# Mutating a nanobody against a Cdc37 domain protein

The target is a Cdc37 Hsp90 binding domain-containing protein from Rotaria socialis. Its site is mostly helical and mixes aromatic and aliphatic side chains with polar and charged ones.

Target sequence: MVGMIVLRVVQQNQLNLEKYGKCLDFDKSQQILEENIVLVCQEAYDYLVRWSINIAMDDDFVGMARVSNQALVIEFILKLIKNKKDGTIECTKAFFRRILTDGRYREDFRSEHHMLEQHINKRAQQQNGTVEAEDEKD

Starting nanobody (VHH): QVQLQESGGGLVQPGGSLRLSCAASGSIRRSLFVGWYRQAPGKQREPVAISDSLGDTFYAEPVKGRFTISRDNAQNKVYLQMNSLKPEDTAVYYCWLQDGRTLEQSWGQGTQVTVSS

Backbone model:
Amino acid sequence: MVGMIVLRVVQQNQLNLEKYGKCLDFDKSQQILEENIVLVCQEAYDYLVRWSINIAMDDDFVGMARVSNQALVIEFILKLIKNKKDGTIECTKAFFRRILTDGRYREDFRSEHHMLEQHINKRAQQQNGTVEAEDEKD
Amino acid sequence: QVQLQESGGGLVQPGGSLRLSCAASGSIRRSLFVGWYRQAPGKQREPVAISDSLGDTFYAEPVKGRFTISRDNAQNKVYLQMNSLKPEDTAVYYCWLQDGRTLEQSWGQGTQVTVSS
Repeated sequence: MVGMIVLRVVQQNQLNLEKYGKCLDFDKSQQILEENIVLVCQEAYDYLVRWSINIAMDDDFVGMARVSNQALVIEFILKLIKNKKDGTIECTKAFFRRILTDGRYREDFRSEHHMLEQHINKRAQQQNGTVEAEDEKD
Repeated sequence: QVQLQESGGGLVQPGGSLRLSCAASGSIRRSLFVGWYRQAPGKQREPVAISDSLGDTFYAEPVKGRFTISRDNAQNKVYLQMNSLKPEDTAVYYCWLQDGRTLEQSWGQGTQVTVSS
């Protein structure tokens, strides 16, 4: 049951989630995650994606790109955790080391981020279409 | 900050029904989450039923199948239909909203629901 667990993570970590989601660079992102390792979880990813969709619904595509980038960072770390025997801290450090040093890995990340942005924009447009239809019927 | 005001609480017998309403002073249409929490005496406040901006709904296990959340975006109202009420549902029920842009949370003052013979 992902929905209620997401709310629990939000309730306990809202200030750090907001700070992390608005962060603009990898060095600061790494610091926040290492200091708040509970954020490296599926629930935080799900929350940040939902937040990104709401930002896109208001046509703030720069803000959407920023928050969705931060969601994708968590997803990449979670993939490392799933595929390795290392703990969450070690996988977090490994992601940031690799994204800073491996150009092919950075290109893969950017490609996946572009795909995520397209998905988020599509969901935001679908939701805005429903809202506009409801307003017209009024 | 959106202001929330609950209504519809009261005393009801086991097996009975109540419908809670929450009036919002601003738009709920684009909230990230809106819904209901409850707090029984001596216990922590816990989520009960939540509606998100994408149309998904989430329920706590003890209330699944008995409670239904709904919203009226045009009137900025959120509802909780509570059926088959049990004494363990006795609590103060709070309306809750999280803004979709700023993530700010808003809470109502609460409405008492008492399920007793």

All structures and binding effects here are computed predictions, with nothing measured in a lab. Numbering runs sequentially along each chain, without an antibody scheme. Every mutation is in the binder, and each trial builds on the best design so far, called the reference.

## Trial 1: T102V and L103I

In CDR3, T102 grazes target E18, while L103 rests against target E18, Y47 and W51 and makes a backbone hydrogen bond to Q14. Predicted binding is far weaker, and no reliable pose emerges. Both replacements branch close to the backbone, so together they may distort the loop.

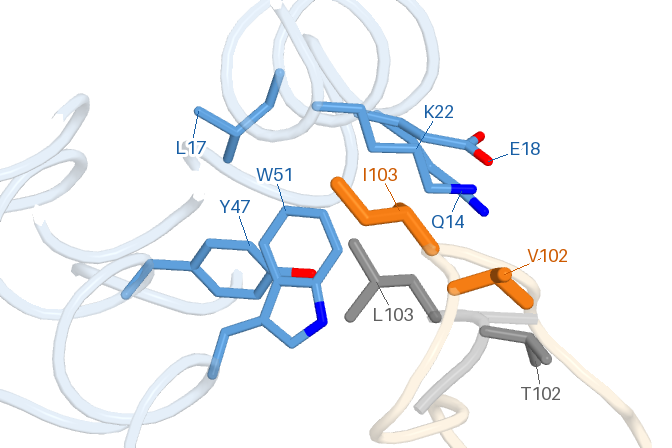
L103I and T102V near target E18, Y47 and W51, with old side chains gray, new ones orange and target residues blue. Each close-up shows one of several predicted models, with close polar atoms joined by dashes; the text goes by what most predictions agree on, which may be fewer bonds.

## Trial 2: I50V and S53N

In CDR2, I50 touches target M4 and L7, and S53 hydrogen-bonds to target N54 and, through its backbone, Q127. Predicted binding is essentially unchanged, so the starting design remains the reference. Valine keeps the same partners, and N53 adds a bond to the backbone of target R50. Losses elsewhere, including binder R29's salt bridge to target D135, may offset that gain.

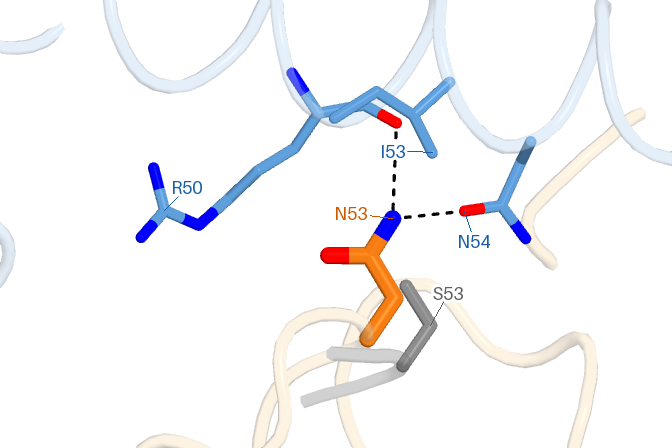
S53N beside target R50, I53 and N54.

## Trial 3: R101G and Q105S

CDR3's R101 forms a salt bridge with target D58 and a backbone hydrogen bond to W51, while binder Q105 bonds to target Q11. The pair weakens predicted binding and leaves the pose uncertain. The shorter residues probably cannot reach D58 and Q11, and glycine may loosen the loop.

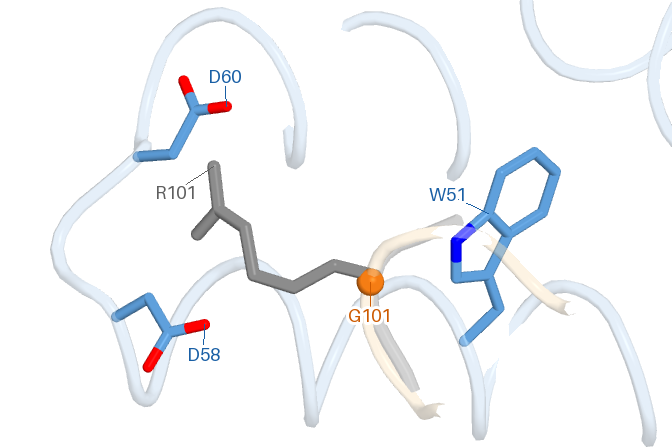
R101G with target W51, D58 and D60.

## Trial 4: R30K and R101Y

Both arginines pair with target D58, and R30, in CDR1, also hydrogen-bonds to target N128 and the M57 backbone. Predicted binding is stronger, and this becomes the reference.

K30 gives up those hydrogen bonds but keeps the salt bridge and leans on M57. Y101 retains the backbone bond to target W51, lies against I55, D58 and D60, and hydrogen-bonds to D60. A ring tipped with a hydroxyl plausibly suits this partly greasy, partly acidic patch, though either mutation could supply the gain.

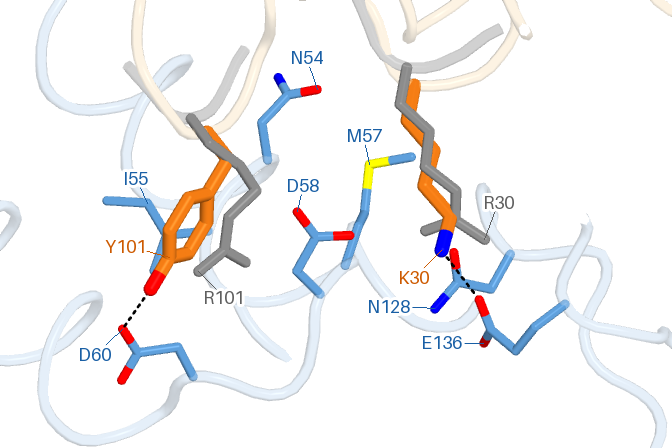
R30K and R101Y among target I55, M57, D58 and D60.

## Trial 5: L32G and Q98L

L32 in CDR1 sits against target Y47 and R50, and Q98 in CDR3 hydrogen-bonds to target Q14 and Y47. The result is much weaker predicted binding, with no dependable pose. Glycine removes packing surface and leucine's side chain cannot hydrogen-bond, so both may hurt.

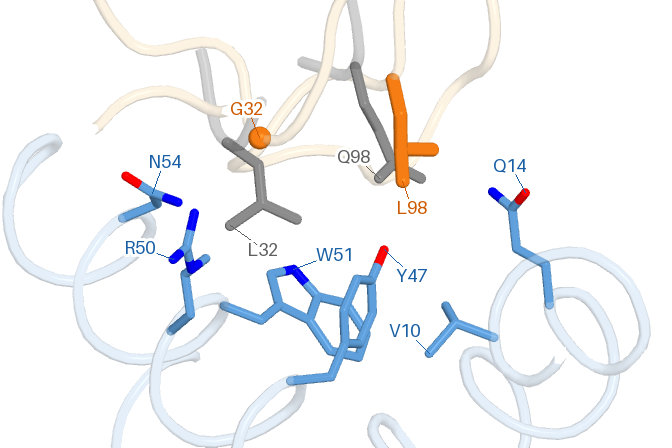
Q98L and L32G near target Q14, Y47 and R50.

## Trial 6: F58Y and G100L

CDR2's F58 contacts target G3 and M4, while CDR3's G100 just brushes target W51, N54 and I55. Predicted binding weakens sharply, and the variant cannot be placed reliably. Position 100 may lack room for a side chain, although the added hydroxyl at 58 could also contribute.

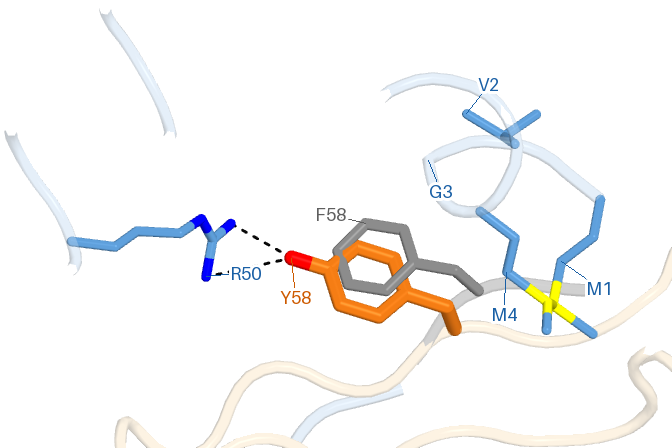
F58Y beside target V2, G3 and M4.

## Trial 7: Q98P and Y101K

Binder Q98 bonds to target Q14 and Y47, and binder Y101 covers target I55, D58 and D60. Changing both makes predicted binding far weaker, with the new contacts unresolved. Proline lacks the amide and constrains the backbone, while lysine may pack less well than the ring.

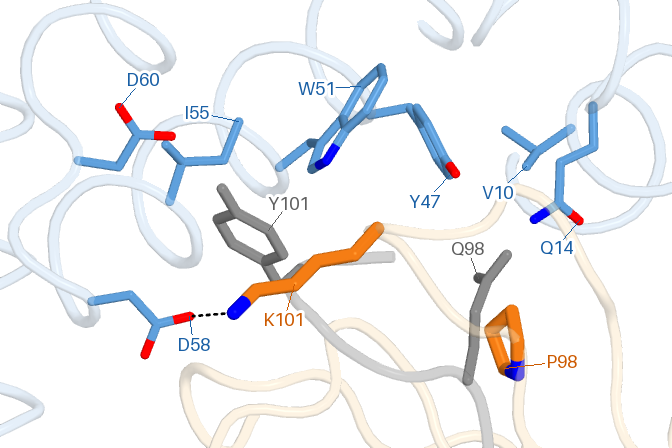
Y101K and Q98P with target Q14, Y47, I55 and D60.

## Trial 8: F33R and G100N

F33 in CDR1 nestles against target L7, Y47 and R50, and G100 skims the target around N54. Here predicted binding is much weaker, and no trustworthy pose results. Arginine would bring positive charge close to target R50, and asparagine may crowd CDR3.

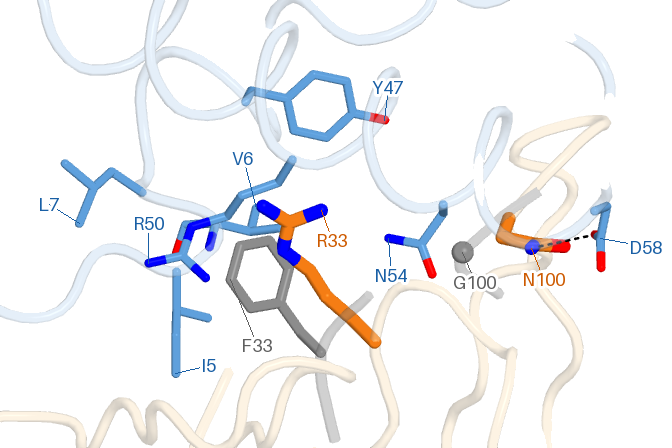
F33R and G100N near target L7, Y47, R50 and N54.

## Trial 9: L32M and L103K

L32 meets target Y47 and R50, and L103 meets target E18, Y47 and W51. This pair gives far weaker predicted binding and an uncertain pose. Lysine could in principle pair with E18, but two flexible chains may fit the aromatic surface less well than the leucines.

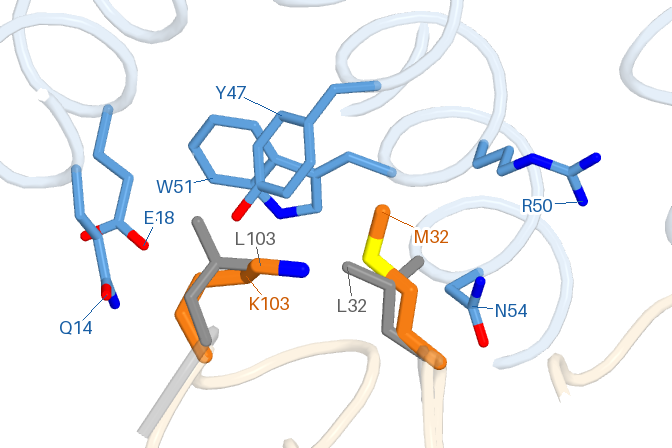
L103K and L32M around target E18, Y47, R50 and W51.

## Trial 10: Q98E and G100N

Q98 hydrogen-bonds to target Q14 and Y47, while G100 hardly contacts the target. Predicted binding comes out much weaker, without a reliable model of the complex. Glutamate keeps glutamine's shape but trades a hydrogen-bond donor for a charge, which may be costly here. G100N, shared with trial 8, could also explain the loss.

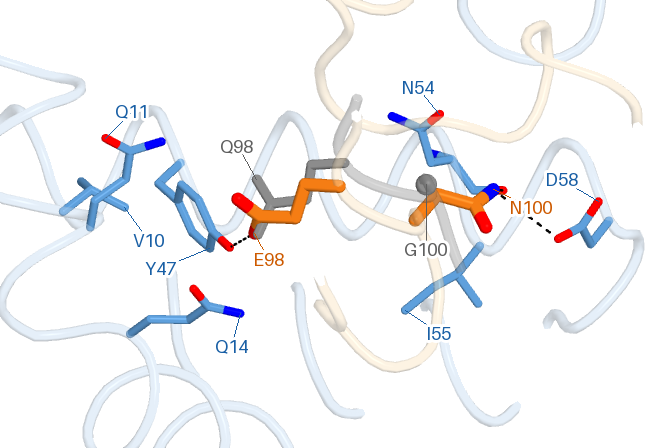
G100N and Q98E beside target Q14, Y47 and N54.

## Trial 11: D52E and Y101R

D52 in CDR2 forms a salt bridge with target R50, and Y101 lies over target I55, D58 and D60. Predicted binding is far weaker. Yet E52 keeps its bridge, and R101 pairs with both D58 and D60, so the contacts do not readily explain so large a drop. Lost packing against I55 or strain from the longer acid may contribute.

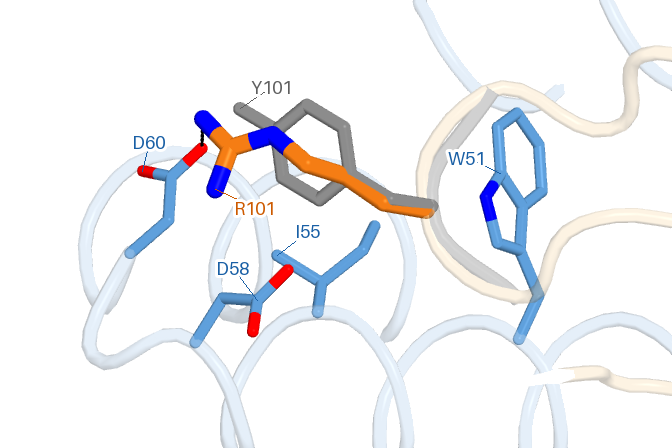
Y101R with target W51, I55, D58 and D60.

## Trial 12: R29Q and F58W

In the reference, CDR1's R29 pairs with target E134, and F58 touches target G3 and M4. The mutations strengthen predicted binding, and both carry forward.

Q29 hydrogen-bonds to the backbone of target Q127 and touches V131, while W58 lies on target V2 and G3. Nearby contacts shift: binder F33, I50 and D56 pick up target I5, V6 and V2 respectively, and contacts with target M4 and L7 are lost. The gain may come from the new hydrogen bond, from repacking around the larger ring, or both.

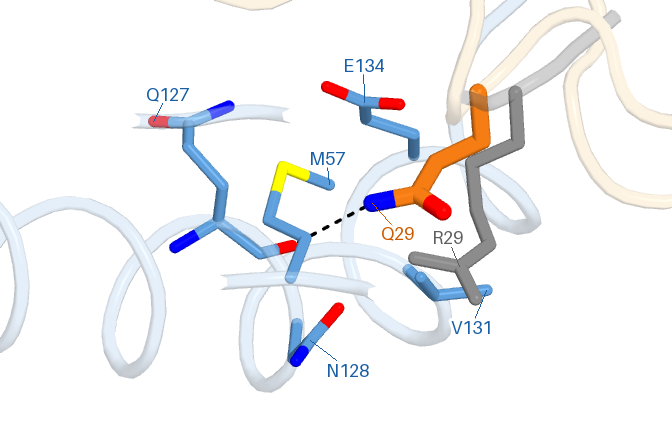
R29Q near target Q127, V131 and E134.

## Trial 13: L32F and G100R

L32 rests on target Y47 and R50, and G100 lightly touches target W51, N54 and I55. Much weaker predicted binding follows, with no clear placement. Both replacements add bulk near the target's central contact residues, so crowding is a reasonable guess.

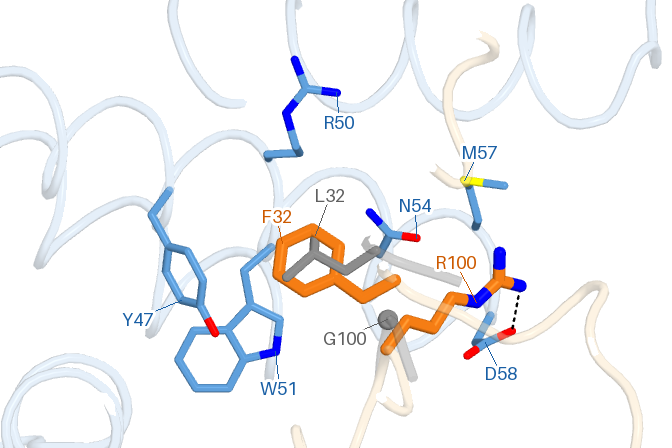
L32F and G100R among target Y47, R50, W51 and N54.

## Trial 14: Y101F and L103W

Y101 hydrogen-bonds to target D60, and L103 sits against target E18, Y47 and W51. Predicted binding becomes far weaker and the pose unreliable. Phenylalanine lacks the hydroxyl for D60, and tryptophan may be too large for position 103.

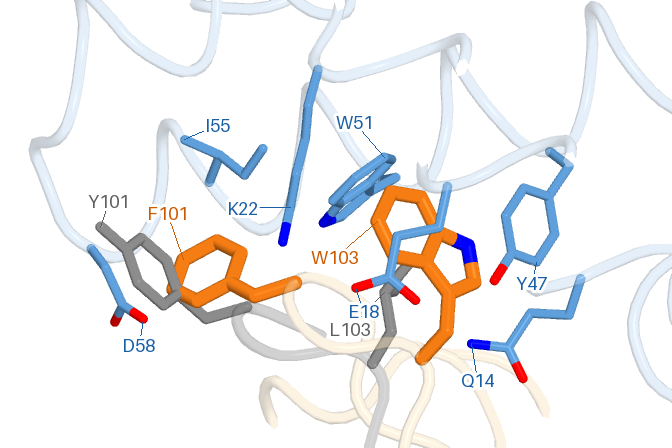
L103W and Y101F overlaid on the reference pose, with target E18, Y47, W51 and I55.

## Trial 15: S31R and L103D

S31 in CDR1 only grazes target N54, whereas L103 contacts target E18, Y47 and W51. The variant has much weaker predicted binding and no credible pose. Aspartate probably repels E18 and sacrifices nonpolar contact, and arginine may not fit at 31.

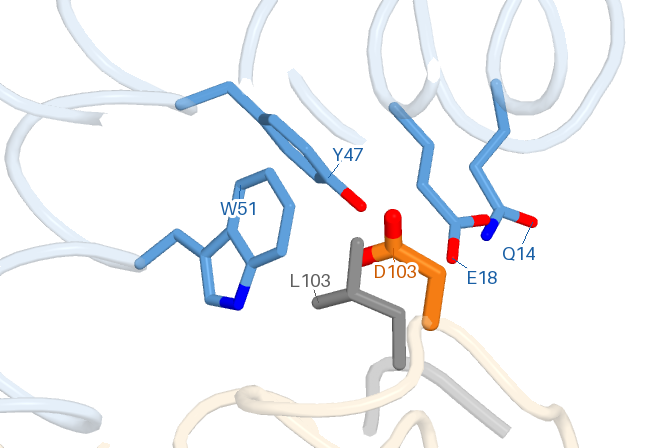
L103D overlaid on the reference pose, with target Q14, E18, Y47 and W51.

## Trial 16: S53N and L103V

S53 bonds to target N54 and Q127, and L103 touches target E18, Y47 and W51. Predicted binding is stronger, making this the new reference.

N53 keeps both bonds and adds one to the backbone of target R50. V103 holds E18 and W51 but leaves Y47. Binder L32 gains contact with target W51, while binder D56 loses target V2. A smaller nonpolar residue may let the loops settle better. S53N made little difference alongside I50V in trial 2, but the background differs, so valine cannot take sole credit.

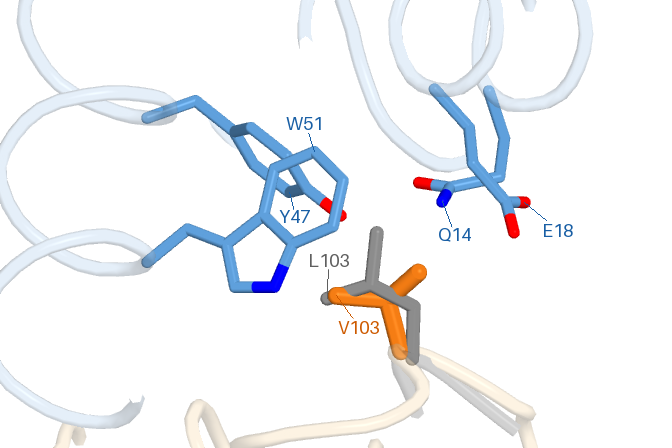
L103V beside target Q14, E18, Y47 and W51.

## Trial 17: L54G and G100A

CDR2's L54 lies against target R50 and I53, and G100 brushes target W51, N54 and I55. Predicted binding is far weaker, with no dependable pose, so the reference stands. Losing leucine's packing could be enough, or position 100 may not accept even a methyl group.

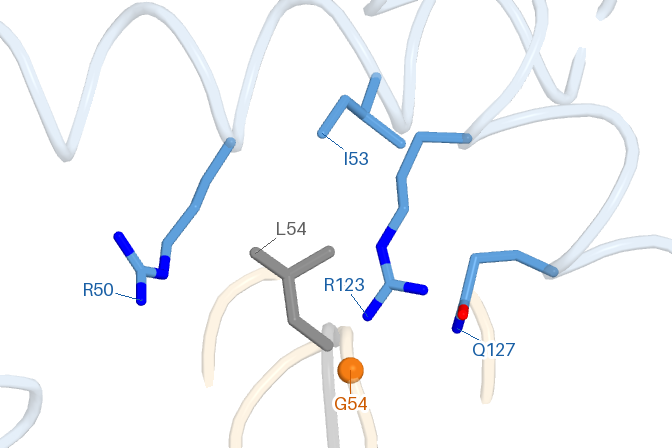
L54G overlaid on the reference pose, with target R50, I53, R123 and Q127.

## The resulting design and what this target wants

The best design comes from trial 16 and carries R29Q, R30K, S53N, F58W, R101Y and L103V. Its predicted binding is far stronger than the starting nanobody's, and its interface is modelled with confidence.

Final sequence: QVQLQESGGGLVQPGGSLRLSCAASGSIQKSLFVGWYRQAPGKQREPVAISDNLGDTWYAEPVKGRFTISRDNAQNKVYLQMNSLKPEDTAVYYCWLQDGYTVEQSWGQGTQVTVSS

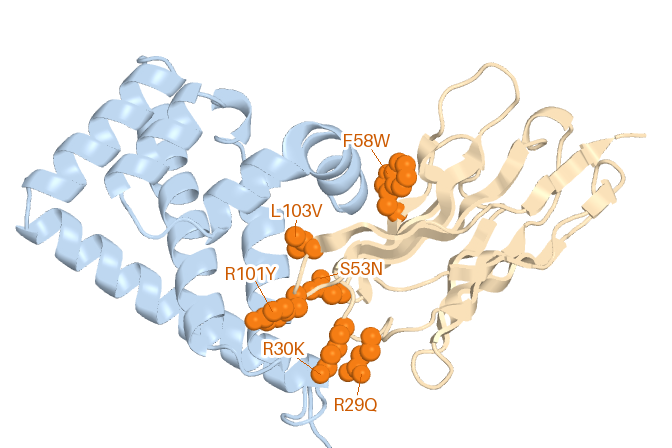
The whole final complex, with the target pale blue, the binder pale orange and side chains changed from the start as orange spheres.

The predictions favor nonpolar cover for the target's helical stretch from Y47 to I55, supplied by binder L32, F33, L54 and a compact V103. They also favor tyrosine at 101, which both packs and bonds to target D60, and accommodate tryptophan at 58 against target G3.

Polar partners surround that core. Binder K30 pairs with target D58, and binder D52 and D56 with target R50. Amides suit binder positions 29, 53 and 98: Q29 reaches target Q127, N53 reaches target R50 and N54, and Q98 reaches target Q14 and Y47.

The predictions disfavor every tested variant that replaces binder L32, Q98 or G100, or puts a charge or large ring at 103. Extra salt bridges at 101 do not guarantee stronger predicted binding either. Because all mutations come in pairs, these preferences for single positions remain inferences.